# Reading a nanobody interface on a lipoyl-binding protein

The target was a lipoyl-binding domain-containing protein from unclassified Candidatus Bipolaricaulota, possibly a single domain of it: MKERKDILLPDLGEVEEVTVVGWLKRVGDLVAEGDDLVEVETEKTTFVVPAPASGRIERIAVEKGDKVRIGGLLGEIAID

The starting binder was a nanobody: QVQLQESGGGLVQAGGSLRLSCAASGTLSRILYMGWYRQAPGKERELVAGITRGGRANYADSVKSRFTISRDNAKNTVYLQMNSLKPEDTAVYYCAALDFALLRFAYWGQGTQVTVSS

The predicted pose of the binder on its target:
């Protein structure tokens, strides 16, 4: 049975909300744990959220310009 | 757990360079992102640079092109090369590691002082 891993926005310590800059992967892409997935930004810096697990990008839940709070869902990875 | 130890801080003249090191030990398999924060007196702690396990780096605008973050996976060590230092770079620099189970930077070093004289 396939498992799923949610890609969640971590607490960066600066702000409670970020803006999505863009995804570096597409639905269907294979990723390894630690691969770059999505770039987000605050007023002072950017941050690239890495893959929390290896698998295939199954869902992208946010797009460029969307605001995301800490713990917010960014996407999902299907794990083989 | 994860333990982080910084080194390499000190006093330097403006325009000079320093290299900070952060040695990581403990249960490292879940550490997908490590970074450097700094905090000057009376100011909020700010992210300076970070690096993914795969080597992709991000920088605060204030240090872009002057600072370079890198990692040596064999030594479990992250470096911050700081060039063209300015007095406004004076701060305590902290190494931190992101715990994706806790969704926050859960592991911090004790900090190393960097002082840039004019």
């Amino acid at each position: 049975m396939k498992e799923r891993k949610d890609i969640l926005l971590p607490d960066l310590g600066e702000v409670e909300e970020v803006t999505v800059v863009g995804w570096l992967k597409r639905v269907g892409d294979l990723v390894a744990e630690g691969d770059d997935l999505v770039e987000v930004e605050t007023e002072k810096t950017t941050f690239v959220v890495p893959a929390p697990a290896s698998g295939r990008i199954e869902r992208i839940a946010v797009e460029k310009g969307d605001k995301v709070r800490i713990g917010g869902l960014l996407g999902e990875i299907a794990i083989d | 757990q994860v333990q982080l130890q910084e080194s390499g801080g000190g006093l330097v003249q403006a325009g000079g360079s320093l290299r900070l090191s952060c040695a990581a030990s403990g249960t490292l398999s879940r550490i997908l992102y490590m970074g450097w924060y700094r905090q000057a007196p009376g100011k909020e702690r700010e992210l300076v640079a970070g690096i993914t396990r795969g080597g992709r780096a991000n920088y605060a605008d204030s240090v872009k092109s002057r600072f370079t973050i890198s990692r040596d996976n064999a030594k479990n060590t992250v470096y911050l090369q700081m060039n063209s230092l300015k007095p406004e770079d004076t701060a305590v620099y902290y190494c931190a590691a992101l715990d994706f189970a806790l969704l926050r930077f859960a592991y911090w070093g004790q900090g190393t002082q960097v002082t840039v004289s004019s």

The site combined a nonpolar surface, including target L8, P10, F47, V48 and P50, with an acidic patch formed by target E33, D35, D36 and E39. Of the nanobody's three binding loops, CDR3 lay on the nonpolar surface, while CDR1 and CDR2 reached both regions. The framework added hydrogen bonds involving backbone atoms.

Numbering runs sequentially along each chain, without an antibody scheme, and residues belong to the binder unless marked as the target's. All structures and binding effects described here were computed, and none was measured in an experiment. Each candidate was built on, and compared with, the current lead, meaning the best design so far.

## 1. L103R

In CDR3, L103 rested against target L8 and P10 and shared a backbone hydrogen bond with target D11. With arginine there, the candidate ranked worse and was set aside. It yielded no reliable structure, but a charged group plausibly suited those nonpolar neighbours poorly.

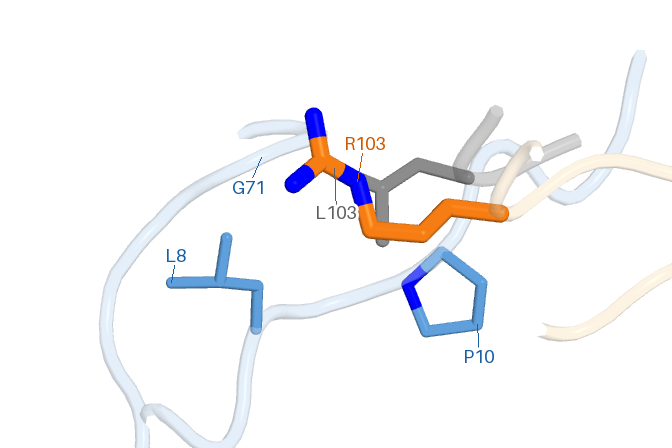
L103R is shown with the old side chain in gray, the new one in orange, and target L8, P10 and G71 in blue. The close-ups each come from a single predicted structure, whose polar contacts are dashed; the description keeps to bonds found in a majority of the models.

## 2. G54R

G54 in CDR2 only grazed target G34. Arginine was predicted to strengthen binding, and this candidate became the current lead. R54 lay against target G34 and D35 and formed a salt bridge with the latter, while F100 gained contact with target P10. The likely benefit was a positive charge placed beside an acid that glycine could not reach.

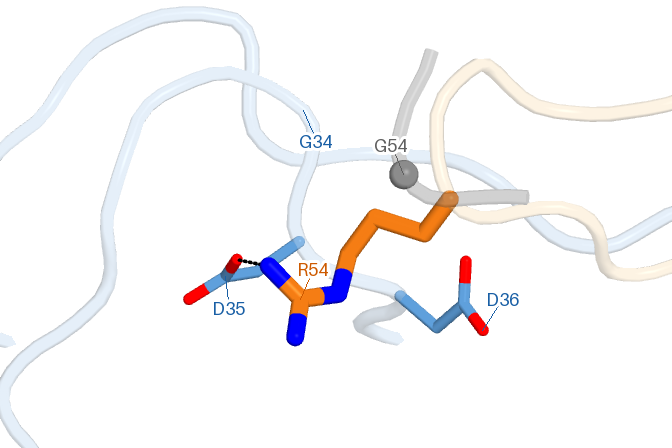
G54R is shown beside target G34, D35 and D36.

## 3. R56Y + L103V

R56 formed a salt bridge with target D36 and touched target V48, while L103 covered target L8 and P10. Together the changes gave a predicted loss and were dropped. Y56 still met target V48 but traded the salt bridge for a hydrogen bond to target E39. V103 no longer reached target L8, and F100 lost target P10. Either the missing charge or the reduced packing could have been responsible.

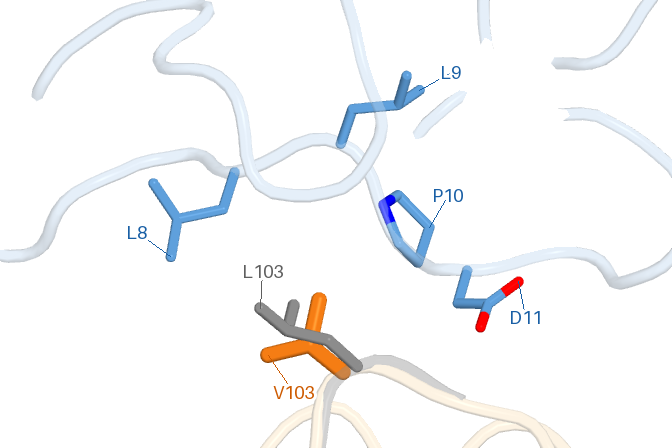
L103V appears with target L8, L9, P10 and D11.

## 4. F100L

F100 in CDR3 sat against target P10 and P50. Leucine left predicted binding about the same, so the current lead stayed. L100 touched target P50 and P52, apparently exchanging one proline contact for a comparable one. An aromatic ring seemed unnecessary here.

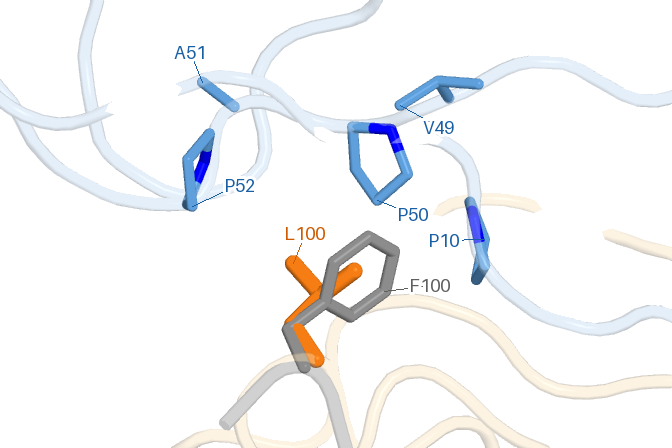
F100L is drawn near target P10, P50 and P52.

## 5. S29K + R54H

S29 in CDR1 brushed target E33, and R54 paired with target D35. This candidate was predicted to bind worse and was not kept. K29 found no lasting partner. H54 stayed against target G34 and D35, with a hydrogen bond replacing the salt bridge. Histidine is mostly uncharged at neutral pH, which may explain the loss, although the two changes were not separated.

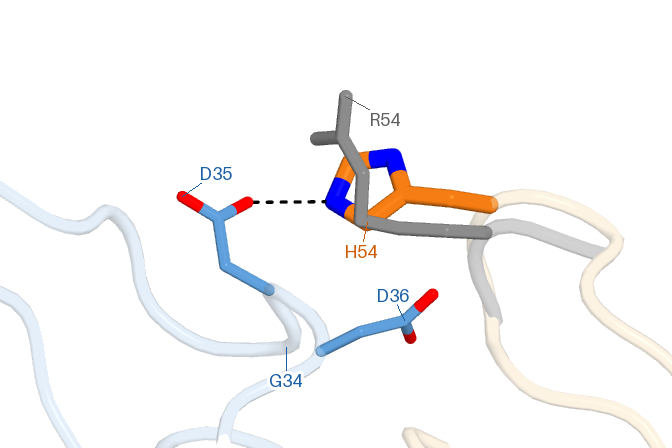
R54H is shown next to target G34, D35 and D36.

## 6. L103A

Alanine shortened the side chain that lay on target L8 and P10. The change was predicted to weaken binding, and leucine remained. A103 kept the backbone hydrogen bond to target D11 but lost both packing contacts, while F100 picked up target P52. Leucine's nonpolar bulk therefore seemed to contribute beyond the backbone bond.

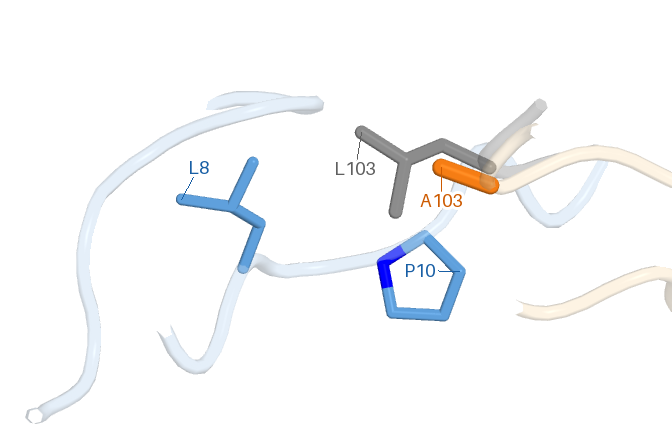
L103A appears beside target L8 and P10.

## 7. Y33F + L98A

Y33 in CDR1 leaned on target F47, and L98 in CDR3 on target P10. The pair ranked far worse and was discarded. No dependable binding arrangement emerged, so contacts could not show whether removing the tyrosine hydroxyl, shrinking the leucine or both caused the loss.

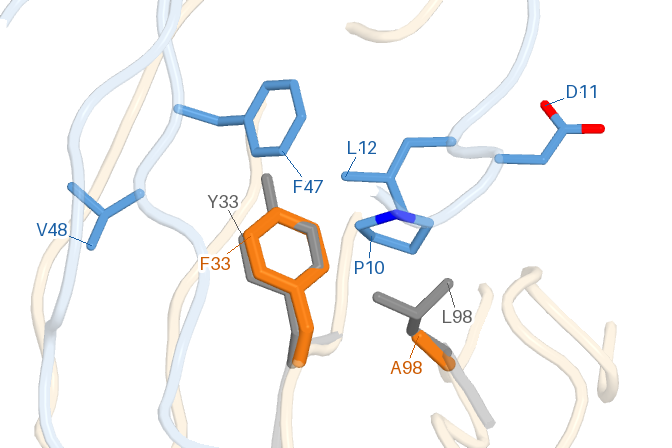
Y33F and L98A are shown with target P10, D11, L12, F47 and V48.

## 8. L32A + R54K

L32 touched target E33, G34 and P50, while R54 contacted target G34 and D35. These changes were predicted to destabilize the complex, and neither was retained. K54 preserved the salt bridge to target D35 but lost target G34, and A32 only skimmed target P50. Elsewhere, R53 lost its hydrogen bond to the target E33 backbone, and F100 shifted from target P10 to P52. Since the charge survived, reduced packing at either position was a plausible cause.

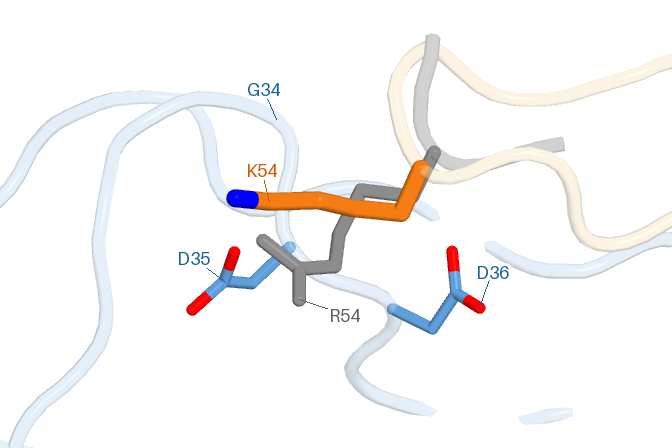
R54K is drawn with target G34, D35 and D36.

## 9. L98D

Aspartate replaced the leucine resting on target P10. A large predicted loss followed, leaving the current lead in place. The binder could not be placed with confidence. Burying a carboxylate against proline would probably be costly, especially on an already acidic target.

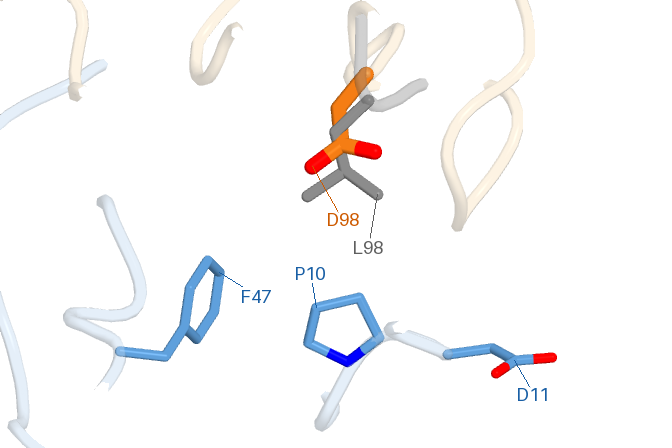
L98D is overlaid on the current lead's pose, near target P10, D11 and F47.

## 10. R53P + F100L

R53 held target E33 through a salt bridge and a hydrogen bond to its backbone, and F100 touched target P10 and P50. The candidate was predicted to bind far better, and both changes entered the current lead.

P53 settled against target G34, and L100 against target P50 and P52. Their neighbours rearranged: T52 gained packing with target D36 and V48, R54 took over the hydrogen bond to the target E33 backbone, and L32 lost its packing. Because F100L alone had been neutral, R53P probably drove the gain, perhaps by holding CDR2 in a better-fitting shape that outweighed the lost salt bridge.

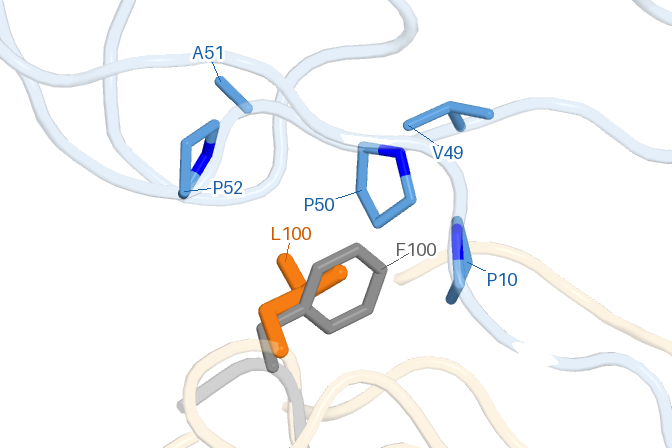
F100L is shown among target P10, V49, P50, A51 and P52.

## 11. L98I

L98 now contacted both target P10 and P50. Its isomer, isoleucine, ranked far worse and was rejected. I98 made only glancing contact with target P10 and L12. T52 also lost its packing against target D36, and R56 lost a salt bridge it had been making with target E39. Nonpolar character alone seemed insufficient, as branching nearer the backbone probably spoiled the fit.

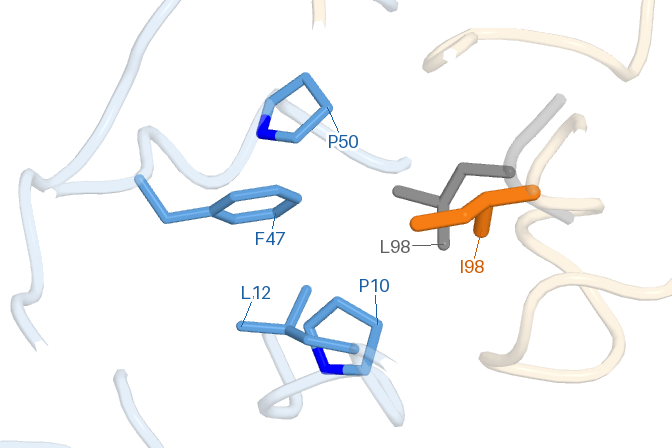
L98I appears with target P10, L12, F47 and P50.

## 12. R54Y

R54 engaged the target E33 backbone, lay along target G34 and paired with target D35. Tyrosine was predicted to weaken binding greatly, so arginine stayed. The modelled complex was too uncertain to read, but a rigid, neutral ring would be unlikely to replace a flexible cation among acids.

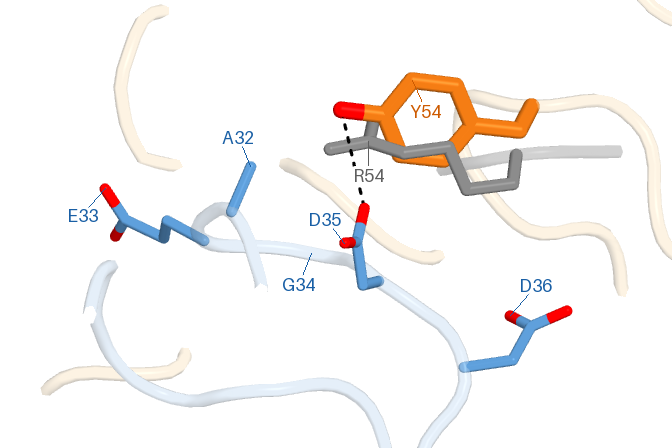
R54Y is drawn beside target residues A32 through D36.

## 13. R30S

R30 in CDR1 formed a salt bridge with target E33. With serine, the candidate ranked about the same, and the current lead kept R30. S30 made no persistent contact. The bridge apparently added little, as often happens when water competes for exposed charges.

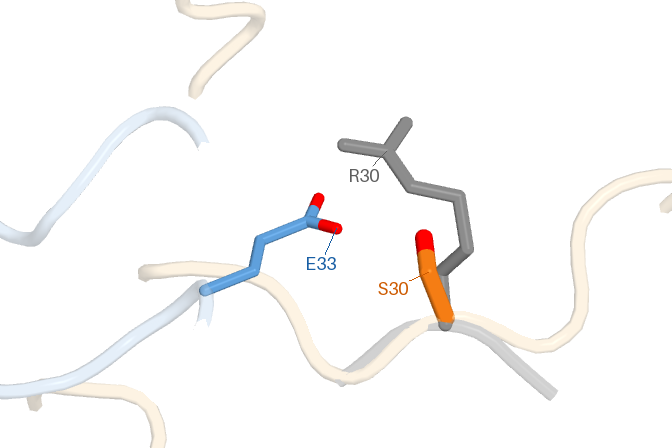
R30S is shown with target E33.

## 14. P53I + L103V

P53 touched target G34, and L103 touched target L8 and P10. The result was a predicted loss, and neither change was carried forward. Both new residues kept those partners, but T52 lost its packing against target D36, R56 lost its bridge to target E39, and L32 regained its earlier contacts. This partial reversal of candidate 10 fitted a shaping role for proline, though valine may also have contributed.

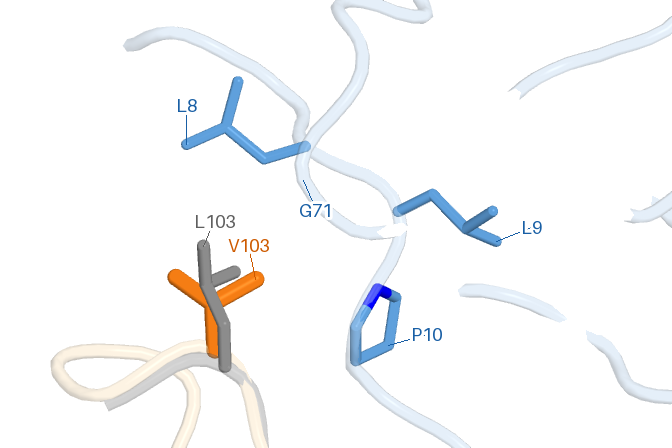
L103V appears near target L8, L9, P10 and G71.

## 15. N58R

N58 in CDR2 lay against target T46 and hydrogen-bonded to its backbone. Arginine was predicted to stabilize the complex and joined the current lead. R58 gave up that hydrogen bond but formed a salt bridge with target E39 and touched target T46 and V48. R56 switched its bridge from target E39 to D36. The gain probably came from giving each acid its own partner, along with the added packing.

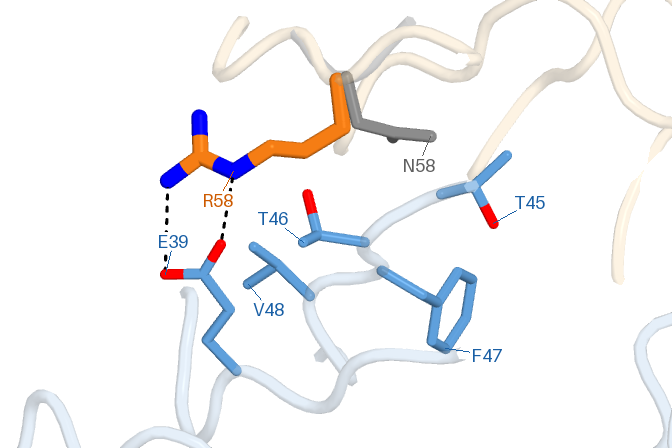
N58R is shown with target E39, T46 and V48.

## 16. F105Y

F105 in CDR3 made only light contact with target D11 and L12. Adding a hydroxyl produced a large predicted loss, and phenylalanine was retained. Y105 touched the same residues just as lightly, so local contacts did not explain the result. Farther away, Y33 lost target P50, R58 lost target V48, and D61 lost its backbone hydrogen bond with target K44, suggesting a shift of the whole binder.

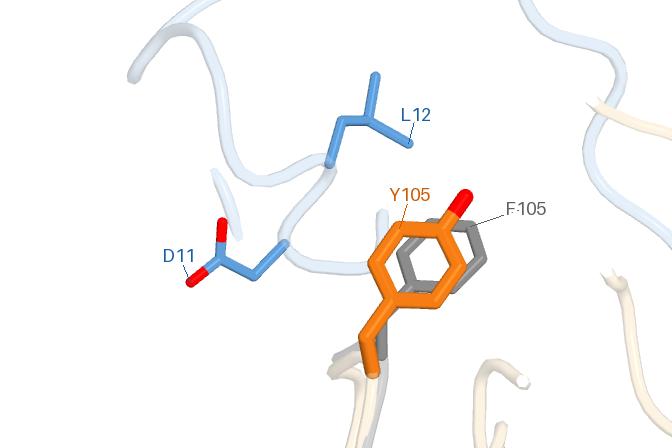
F105Y is drawn next to target D11 and L12.

## 17. R56I + L100F

R56 paired with target D36 and touched target V48, while L100 covered target P50 and P52. The candidate was predicted to bind far worse and was dropped. I56 kept only packing against target D36. F100 retained both prolines, although L98 lost target P50. Phenylalanine and leucine had been interchangeable in an earlier lead, making the loss of R56 the likelier cause, though it was not isolated.

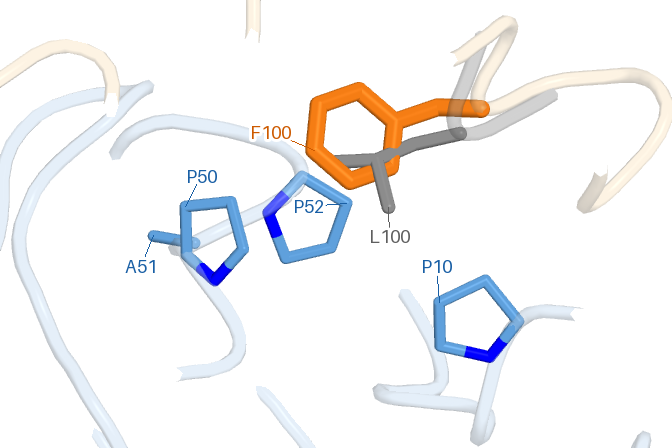
L100F appears beside target P10, P50, A51 and P52.

## 18. Y33R

Y33 rested on target F47 and P50. Arginine ranked far worse, and the current lead stood. No trustworthy pose was obtained, but the change presumably removed ring packing and put a charge on a nonpolar surface.

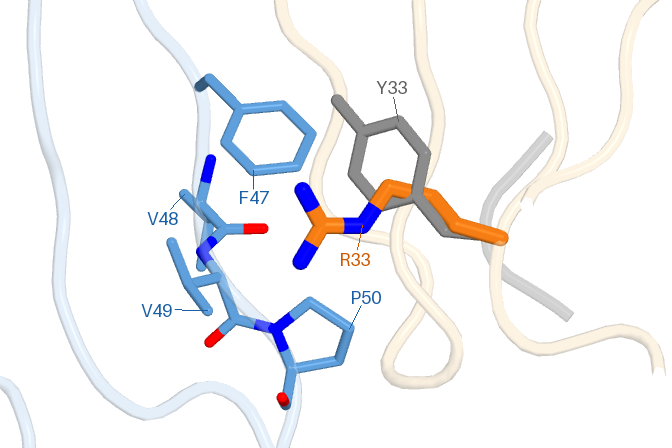
Y33R is overlaid on the current lead's pose, beside target residues F47 through P50.

## 19. T52W

T52 in CDR2 hydrogen-bonded to target D36 and fitted against target D36 and V48. Tryptophan was predicted to destabilize the complex severely and was not adopted. Its contacts could not be assigned reliably, but the large ring system probably overfilled a space suited to threonine.

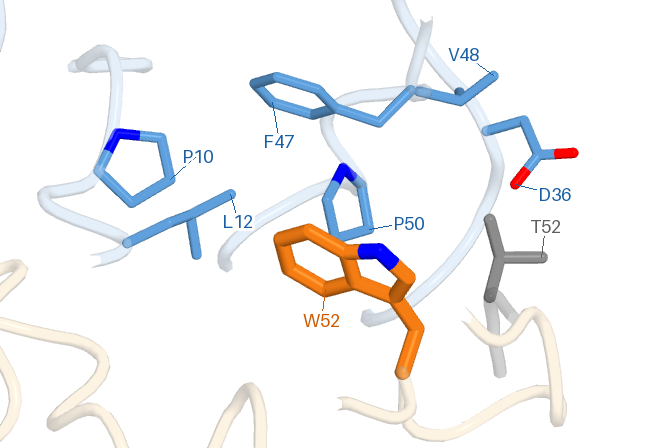
T52W is shown with target D36, F47, V48 and P50.

## The final design and what the target favored

Candidate 15 was the best overall. It carried R53P + G54R + N58R + F100L, had a confidently modelled interface, and was predicted to bind far better than the start.

Final sequence: QVQLQESGGGLVQAGGSLRLSCAASGTLSRILYMGWYRQAPGKERELVAGITPRGRARYADSVKSRFTISRDNAKNTVYLQMNSLKPEDTAVYYCAALDLALLRFAYWGQGTQVTVSS

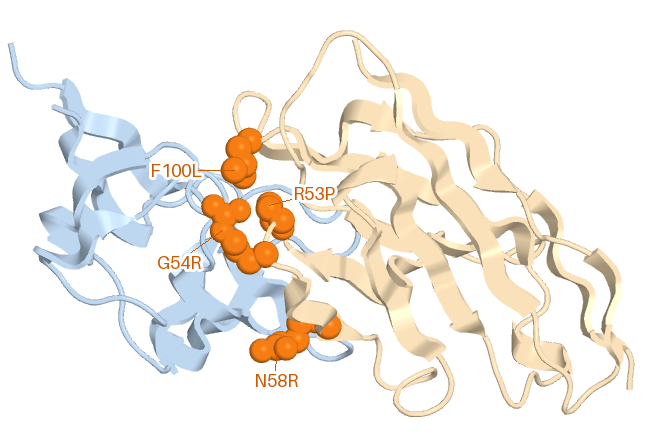
The whole final complex is shown with the target in pale blue, the binder in pale orange, and the side chains that differ from the start as orange spheres.

At the acidic patch, the predictions favored arginines at binder positions 54, 56 and 58, facing target D35, D36 and E39 respectively. They also favored a small, hydrogen-bonding threonine at 52 and a proline at 53, which probably shaped the loop. Placement seemed to matter more than total charge, since the salt bridges from R30 and R53 to target E33 each appeared dispensable.

On the nonpolar surface, the predictions favored Y33 against target F47 and P50, L98 against target P10 and P50, and L103 against target L8 and P10. Position 100 accepted leucine or phenylalanine. The changes to avoid, according to these predictions, were charge at 33, 98 or 103, isoleucine at 98, a shortened side chain at 103, a bulky ring at 52 or 54, and a hydroxyl added to F105.